The starting design is a 93-residue minibinder that rests its second helix against a loop of a GNAT family N-acetyltransferase from Pseudomonadota.

Target sequence: MLTFQLNSLPQLSSQALYGIFKARCDVFVVEQHCAYPEIDDTDLVCWHLQGFIDDNLACYARIIPPDYHYLGYVAIGRVLTVGDFRGHHYGRDLMQKAIEICQQYYPSQPIFIAAQTYLIHFYQALGFCIQGDCYLEDGIEHVNMIWEVKHDA

Starting binder: SRPATPDEVARIREAMRRAVREAFGSDELPSERSVSRDQKYRLAALVYRFAREQGLSEALRALAREKGFSSDSKSGQMPPSAMFRFVALVLNQ

The predicted pose of the binder on its target:
Amino acid sequence: MLTFQLNSLPQLSSQALYGIFKARCDVFVVEQHCAYPEIDDTDLVCWHLQGFIDDNLACYARIIPPDYHYLGYVAIGRVLTVGDFRGHHYGRDLMQKAIEICQQYYPSQPIFIAAQTYLIHFYQALGFCIQGDCYLEDGIEHVNMIWEVKHDA
Amino acid sequence: SRPATPDEVARIREAMRRAVREAFGSDELPSERSVSRDQKYRLAALVYRFAREQGLSEALRALAREKGFSSDSKSGQMPPSAMFRFVALVLNQ
């Protein structure tokens, strides 16, 4: 059963931080063949959301406070599922948890993602809507997607 | 949709320099190859904030349009690489 932990950087143990950064390097640098400064100052200010299966890191995302990356938006980034845990819908469960956390901590803020276009249907199923046109970022097609705040009581 | 005035452009340039210093710790914009996507997001957020603080949001949008940069219709914000290149263009002038 997938269990979640939410921590700021100072709340993470060195071992937890190692696990997060190793998973991100394996996915975003090695698997995607993209050399860039993957670890950055956003890690100092964001919430780190980890999903575990039997004490093994299975999935991860970071939640970026409003106004830090996008004025007027909380953002979710670095969404990954660890290779051995793919095919179990953990990415969906992770994103649903991330949305719940955003609503809990930032209830008046819409949620922003810059999605690679091959994941549009995945994010639409979670309630994100396309905002604007597709664009190239580092040669990869992206589109902005917004999860709007629900205003009923 | 009127053009930004020369005074507004000068003030936008200064807001951009302030944003570069805060985002990168330097008076000079780094090369785009050396900057991560997230650092570009941070630069963009700072530019919009500093412009808004000075009542320059409309002037910033007008200047961007004049230089061939489009913003998202709902948020009024452009993609981070577009903002990076817009800042590079304005500060090089």

From that helix, binder Asp38 forms salt bridges with target Arg62 and Arg78, despite lying near the like-charged target Asp40. Binder Tyr41, Arg42, Ala45, Arg49 and Arg52 line the target loop from Asp67 to Leu71. Farther along, binder Pro79 lies against target Tyr135, and binder Ser81 hydrogen-bonds to target Glu137. All structures and outcomes here come from computation, not measurement.

## D72L

What happens when D72L replaces an acidic loop residue with a hydrophobic one?

Predicted binding is about the same, so the starting design stays. Binder Asp72 hydrogen-bonds to target Gln131 and the Gly132 backbone, whereas Leu72 bonds backbone to backbone with target Asp133. Binder Lys74 also loses its salt bridge to target Glu148, suggesting that these loop contacts are dispensable or replaceable.

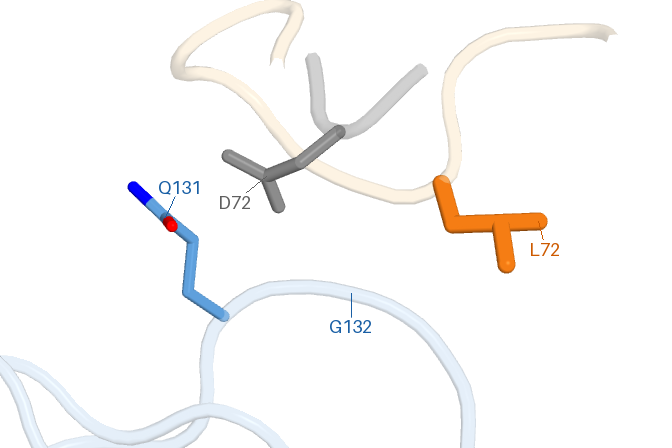
D72L beside target Gln131 and Gly132, with the old side chain gray, the new one orange and target residues blue. Only one of the repeated predictions is pictured each time, with dashes for its possible hydrogen bonds; the description keeps to bonds found in a majority of the models.

## Y41R/R52A/K74S

How does the binder fare with Y41R/R52A/K74S?

This candidate is a far better predicted binder and becomes the best design so far. Binder Arg41, like the tyrosine, lies against target His69 and Tyr70 and hydrogen-bonds to the latter. The smaller Ala52 lets go of target Leu71, and Ser74 of target Gln131 and Glu148. Meanwhile, binder Arg37 settles against target Asp138, and binder Gln77 against target Phe112. No single swap can be credited.

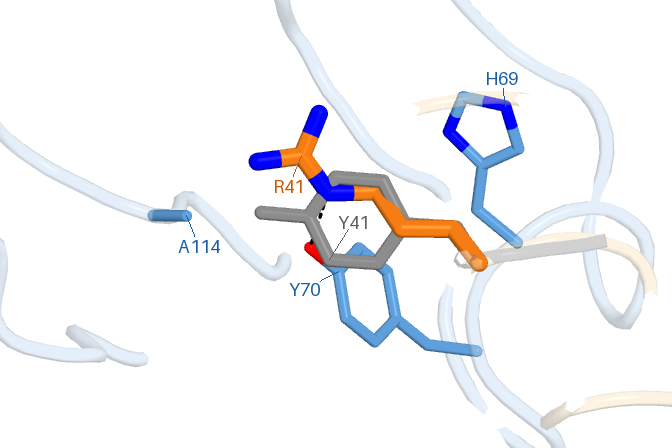
Y41R with target His69, Tyr70 and Ala114.

## R41Q/R42L/S73H

What follows from R41Q/R42L/S73H, which removes neighboring arginines from helix 2?

The result is a far poorer predicted binder, with no reliable placement on the target. Before the swaps, binder Arg41 and Arg42 cover target Tyr68 through Tyr70, while binder Ser73 makes no lasting contact. Disturbing that loop contact may be responsible, but the swaps are not tested separately here.

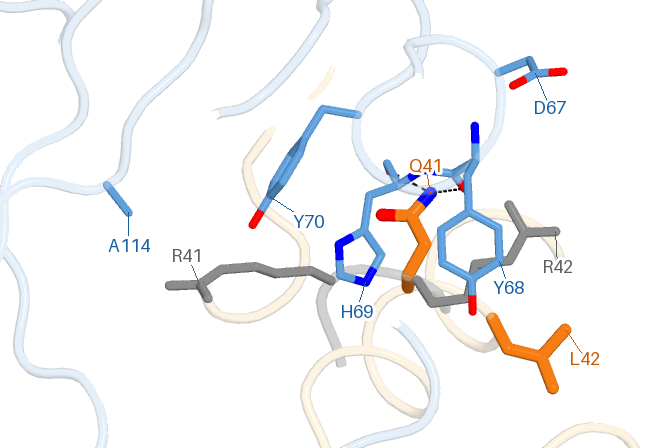
R41Q and R42L along target Asp67 through Tyr70.

## S74K

Does restoring the loop lysine with S74K matter?

Predicted binding hardly changes, and serine stays. Binder Lys74 reaches target Gln131, where serine has no stable partner. This suggests that K74S contributes little to the earlier gain.

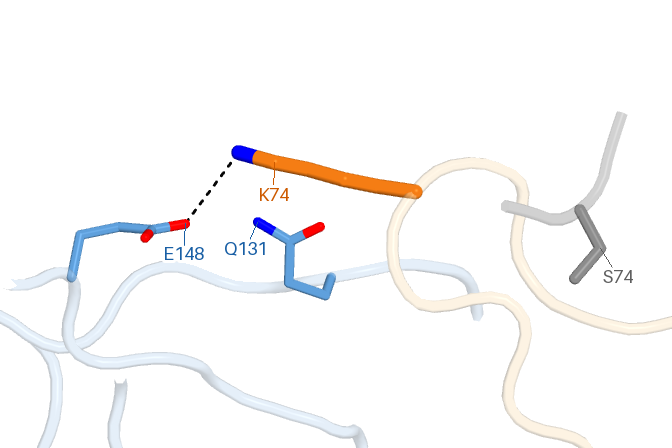
S74K near target Gln131 and Glu148, with the old binder overlaid on the new pose.

## D38K

What does reversing a charge in helix 2 with D38K do?

It makes a far poorer predicted binder that finds no dependable pose. Binder Asp38 pairs with target Arg62 and Arg78, and a lysine there would probably turn attraction into repulsion.

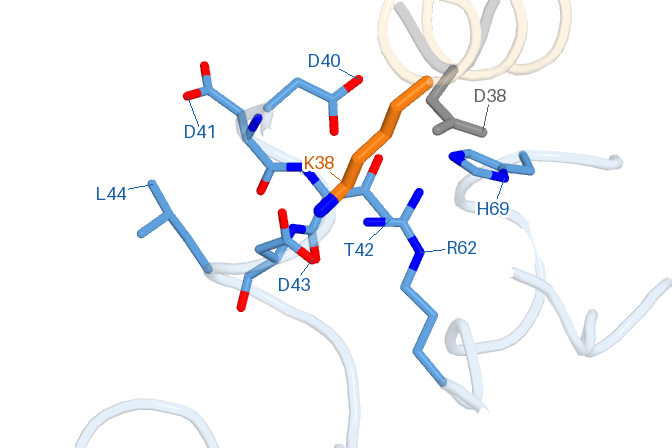
D38K overlaid on the earlier design's pose, near target Asp40, Arg62 and His69.

## D38E

How does D38E, which keeps the charge but lengthens the side chain, compare?

It too is a far poorer predicted binder than the best design so far. Binder Glu38 still meets target His69 and Arg78 but loses the salt bridge to target Arg62. Packing against target Pro37, Asp138 and Phe112 also disappears. The site appears to select for length as well as charge.

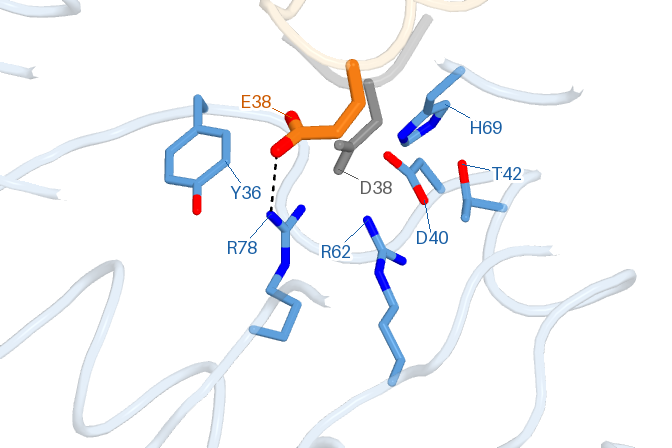
D38E among target Asp40, Arg62, His69 and Arg78.

## P79R

What comes of P79R, in the loop before helix 4?

A far poorer predicted binder results. Binder Arg79 stays against target Tyr135 and adds a hydrogen bond to the target's Asp133 backbone, but packing against target Glu137, Asp138 and Phe112 is lost elsewhere. Proline's rigid ring may hold this loop in a shape that fits the target.

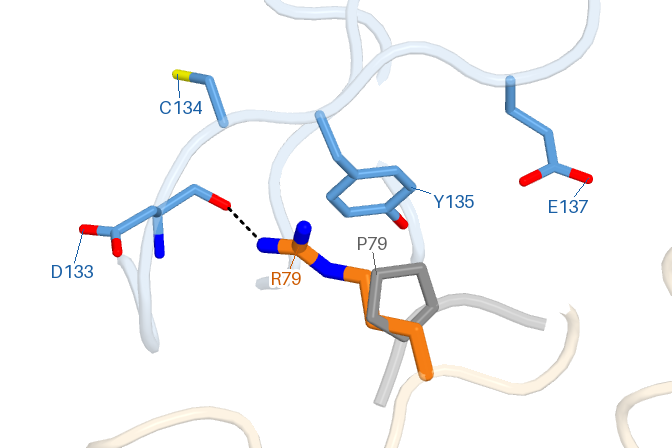
P79R beside target Asp133, Tyr135 and Glu137.

## R37P/R41K/Q77Y

Where does R37P/R41K/Q77Y leave the design?

This candidate is a poorer predicted binder. Binder Pro37 touches target Tyr36 but gives up arginine's hydrogen bond to it and the salt bridge to target Asp138. Binder Lys41 keeps its packing without the hydrogen bond to target Tyr70, while binder Tyr77 gains one to the target's Leu71 backbone. The polar losses plausibly outweigh the gains.

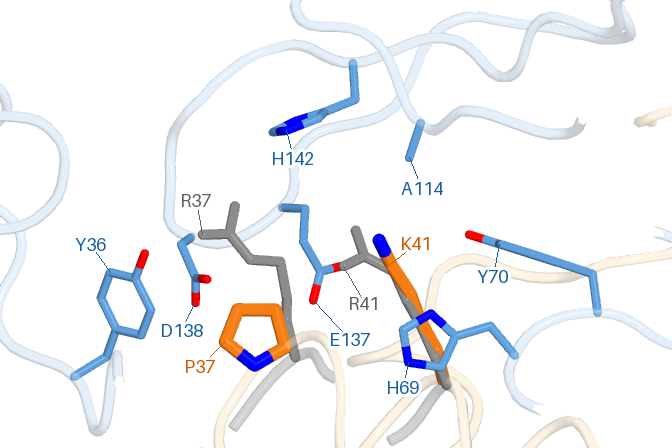
R41K and R37P with target Tyr36, His69, Tyr70 and Asp138.

## R41Q

What does R41Q do on its own?

It gives a better predicted binder and is carried forward. Binder Gln41 remains against target His69 and Tyr70, but its hydrogen bond moves from Tyr70 to the His69 backbone. Binder Arg42 gains a bond to the target's Tyr68 backbone. A snugger fit to this loop may compensate for binder Arg37 losing its salt bridge to target Asp138. The failure of R41Q/R42L/S73H therefore seems to involve its other swaps.

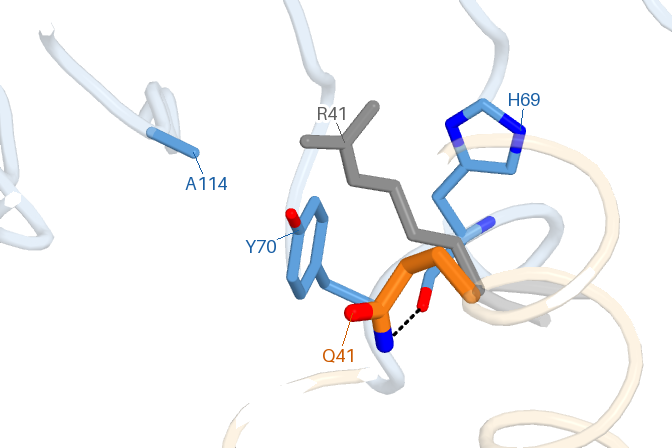
R41Q with target His69, Tyr70 and Ala114.

## S74K alongside Gln41

Does S74K behave differently now that the binder carries Gln41?

Predicted binding is again essentially level, and the swap is not kept. Serine and lysine both only graze target Gln131, consistent with a peripheral position.

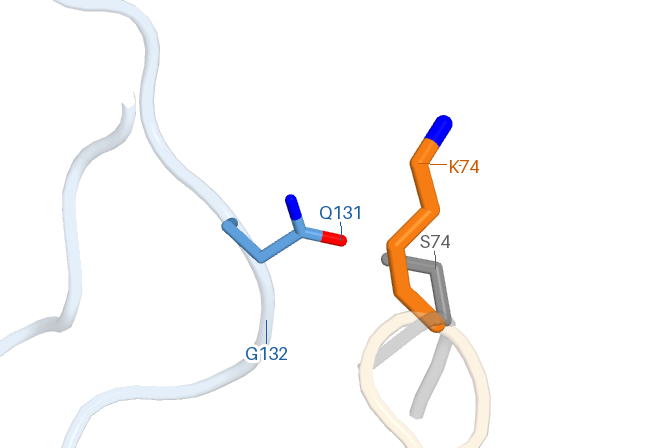
S74K beside target Gln131 and Gly132.

## D38P/R49E/S73T

What is the effect of D38P/R49E/S73T?

The candidate is a far poorer predicted binder and cannot be placed with confidence. Proline cannot make binder Asp38's salt bridges, and Glu49 replaces an arginine resting on target Leu71. Binder Ser73 has no firm contact to lose. Given the earlier swaps at 38, removing aspartate is a likely cause, though it is not isolated here.

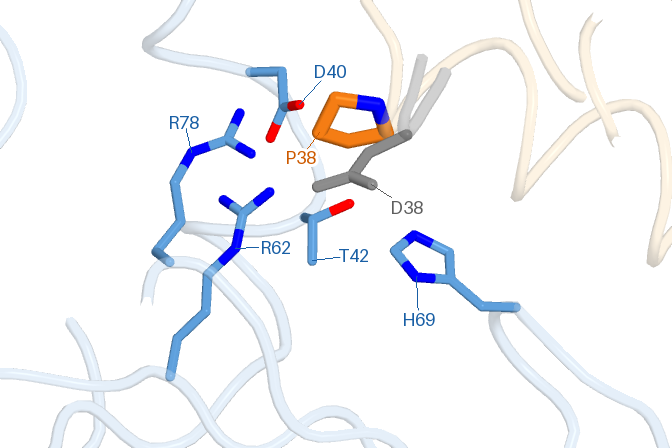
D38P overlaid on the earlier design's pose, near target Arg62, His69 and Arg78.

## R42L/Y48F/S81M

How do the more hydrophobic side chains of R42L/Y48F/S81M fare?

They yield a far poorer predicted binder, with no convincing bound arrangement. The side chain of binder Arg42 hydrogen-bonds to the target's Tyr68 backbone, and that of binder Ser81 to target Glu137. Leucine and methionine cannot donate those bonds, which may explain the drop. Binder Tyr48 only brushes target Leu71.

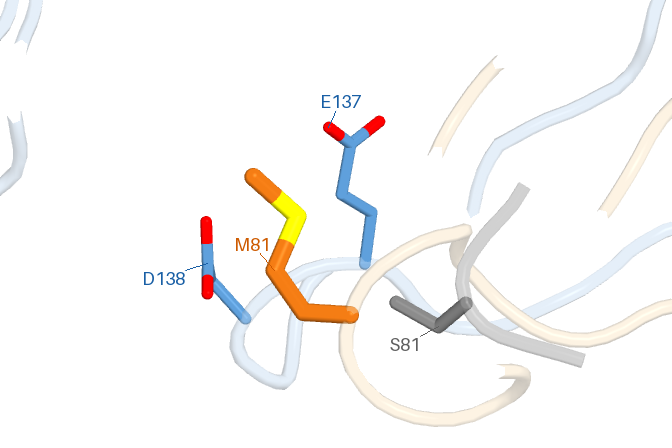
S81M beside target Glu137 and Asp138.

## S34D/R37K/D38E

What happens when glutamate returns as part of S34D/R37K/D38E?

Once more the design is a far poorer predicted binder. Binder Asp34 has no stable partner, and binder Lys37 stays against target Glu137. Binder Glu38 again misses target Arg62, while binder Ser36 loses its hydrogen bond to target Asp40. New contacts, including a salt bridge from binder Lys40 to target Glu137, apparently cannot compensate.

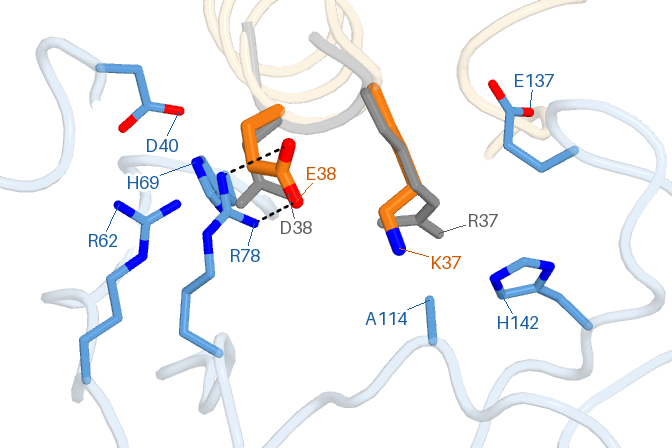
D38E and R37K with target Arg62, Arg78 and Glu137.

## Q41L/R42L/A45I

How does the target take to the nonpolar helix face of Q41L/R42L/A45I?

This is a far poorer predicted binder, and its pose is uncertain. The leucines cannot reproduce the hydrogen bonds from binder Gln41 and Arg42 to the target's loop backbone. Isoleucine may also crowd target His69, where binder Ala45 fits.

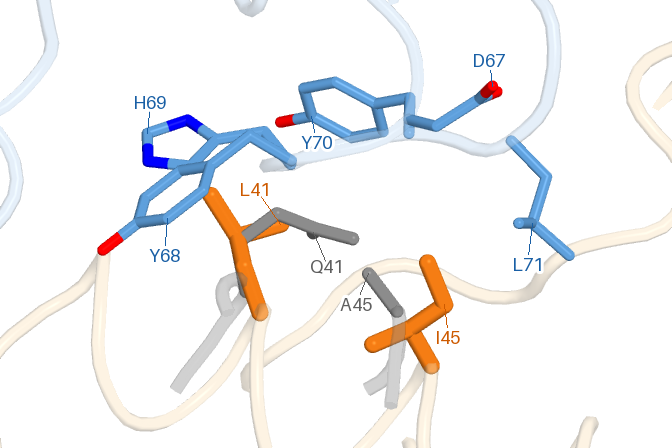
Q41L and A45I along target Asp67 through Leu71.

## A52R/S74K/S75P

What does A52R/S74K/S75P do by restoring two original residues and adding a loop proline?

It produces a better predicted binder, and all three swaps are kept. Binder Arg52 only skims target Leu71, binder Lys74 grazes target Tyr73 and Gln131, and binder Pro75 makes no lasting contact. Binder Gln77 gains a hydrogen bond to target Gln131. Proline might steady the loop, but the swapped residues' own contacts do not explain the gain.

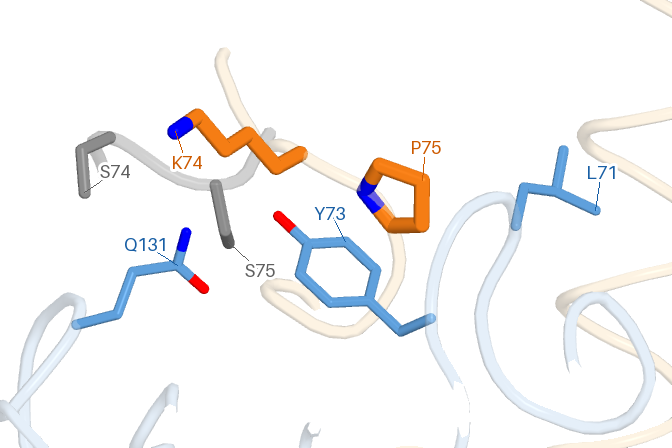
S74K and S75P near target Leu71, Tyr73 and Gln131, with the old binder overlaid on the new pose.

## What the predictions favor

The best design overall is this last candidate: SRPATPDEVARIREAMRRAVREAFGSDELPSERSVSRDQKQRLAALVYRFAREQGLSEALRALAREKGFSSDSKPGQMPPSAMFRFVALVLNQ

It is a far better predicted binder than the start, with a confidently modelled interface, yet differs only by Y41Q/S75P.

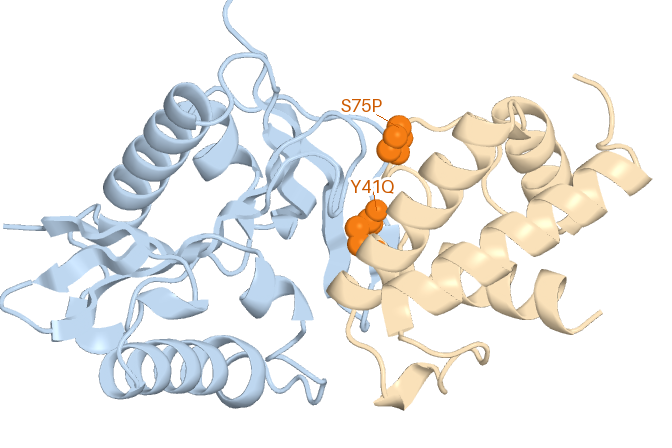
The final complex, with the target pale blue, the binder pale orange and the side chains that differ from the start as orange spheres.

The predictions favor aspartate at binder position 38, with the charge and length to pair with both target Arg62 and Arg78. Along the target's Tyr68 to Tyr70 loop, they favor side chains that both pack and hydrogen-bond to backbone: glutamine at binder position 41 and probably arginine at 42. Binder Pro79 is preferred over arginine against target Tyr135. A small Ala45, a hydrogen-bonding Ser81 facing target Glu137 and a rigid Pro75 also seem to suit the binder, though these, like Arg42, are tested only in combined swaps.

Binder positions 72 and 74 tolerate the swaps tried. The changes to avoid, by these predictions, are replacing Asp38, even with glutamate, putting arginine at 79, and trading the interface's hydrogen-bond donors at 41, 42 and 81 for hydrophobic side chains.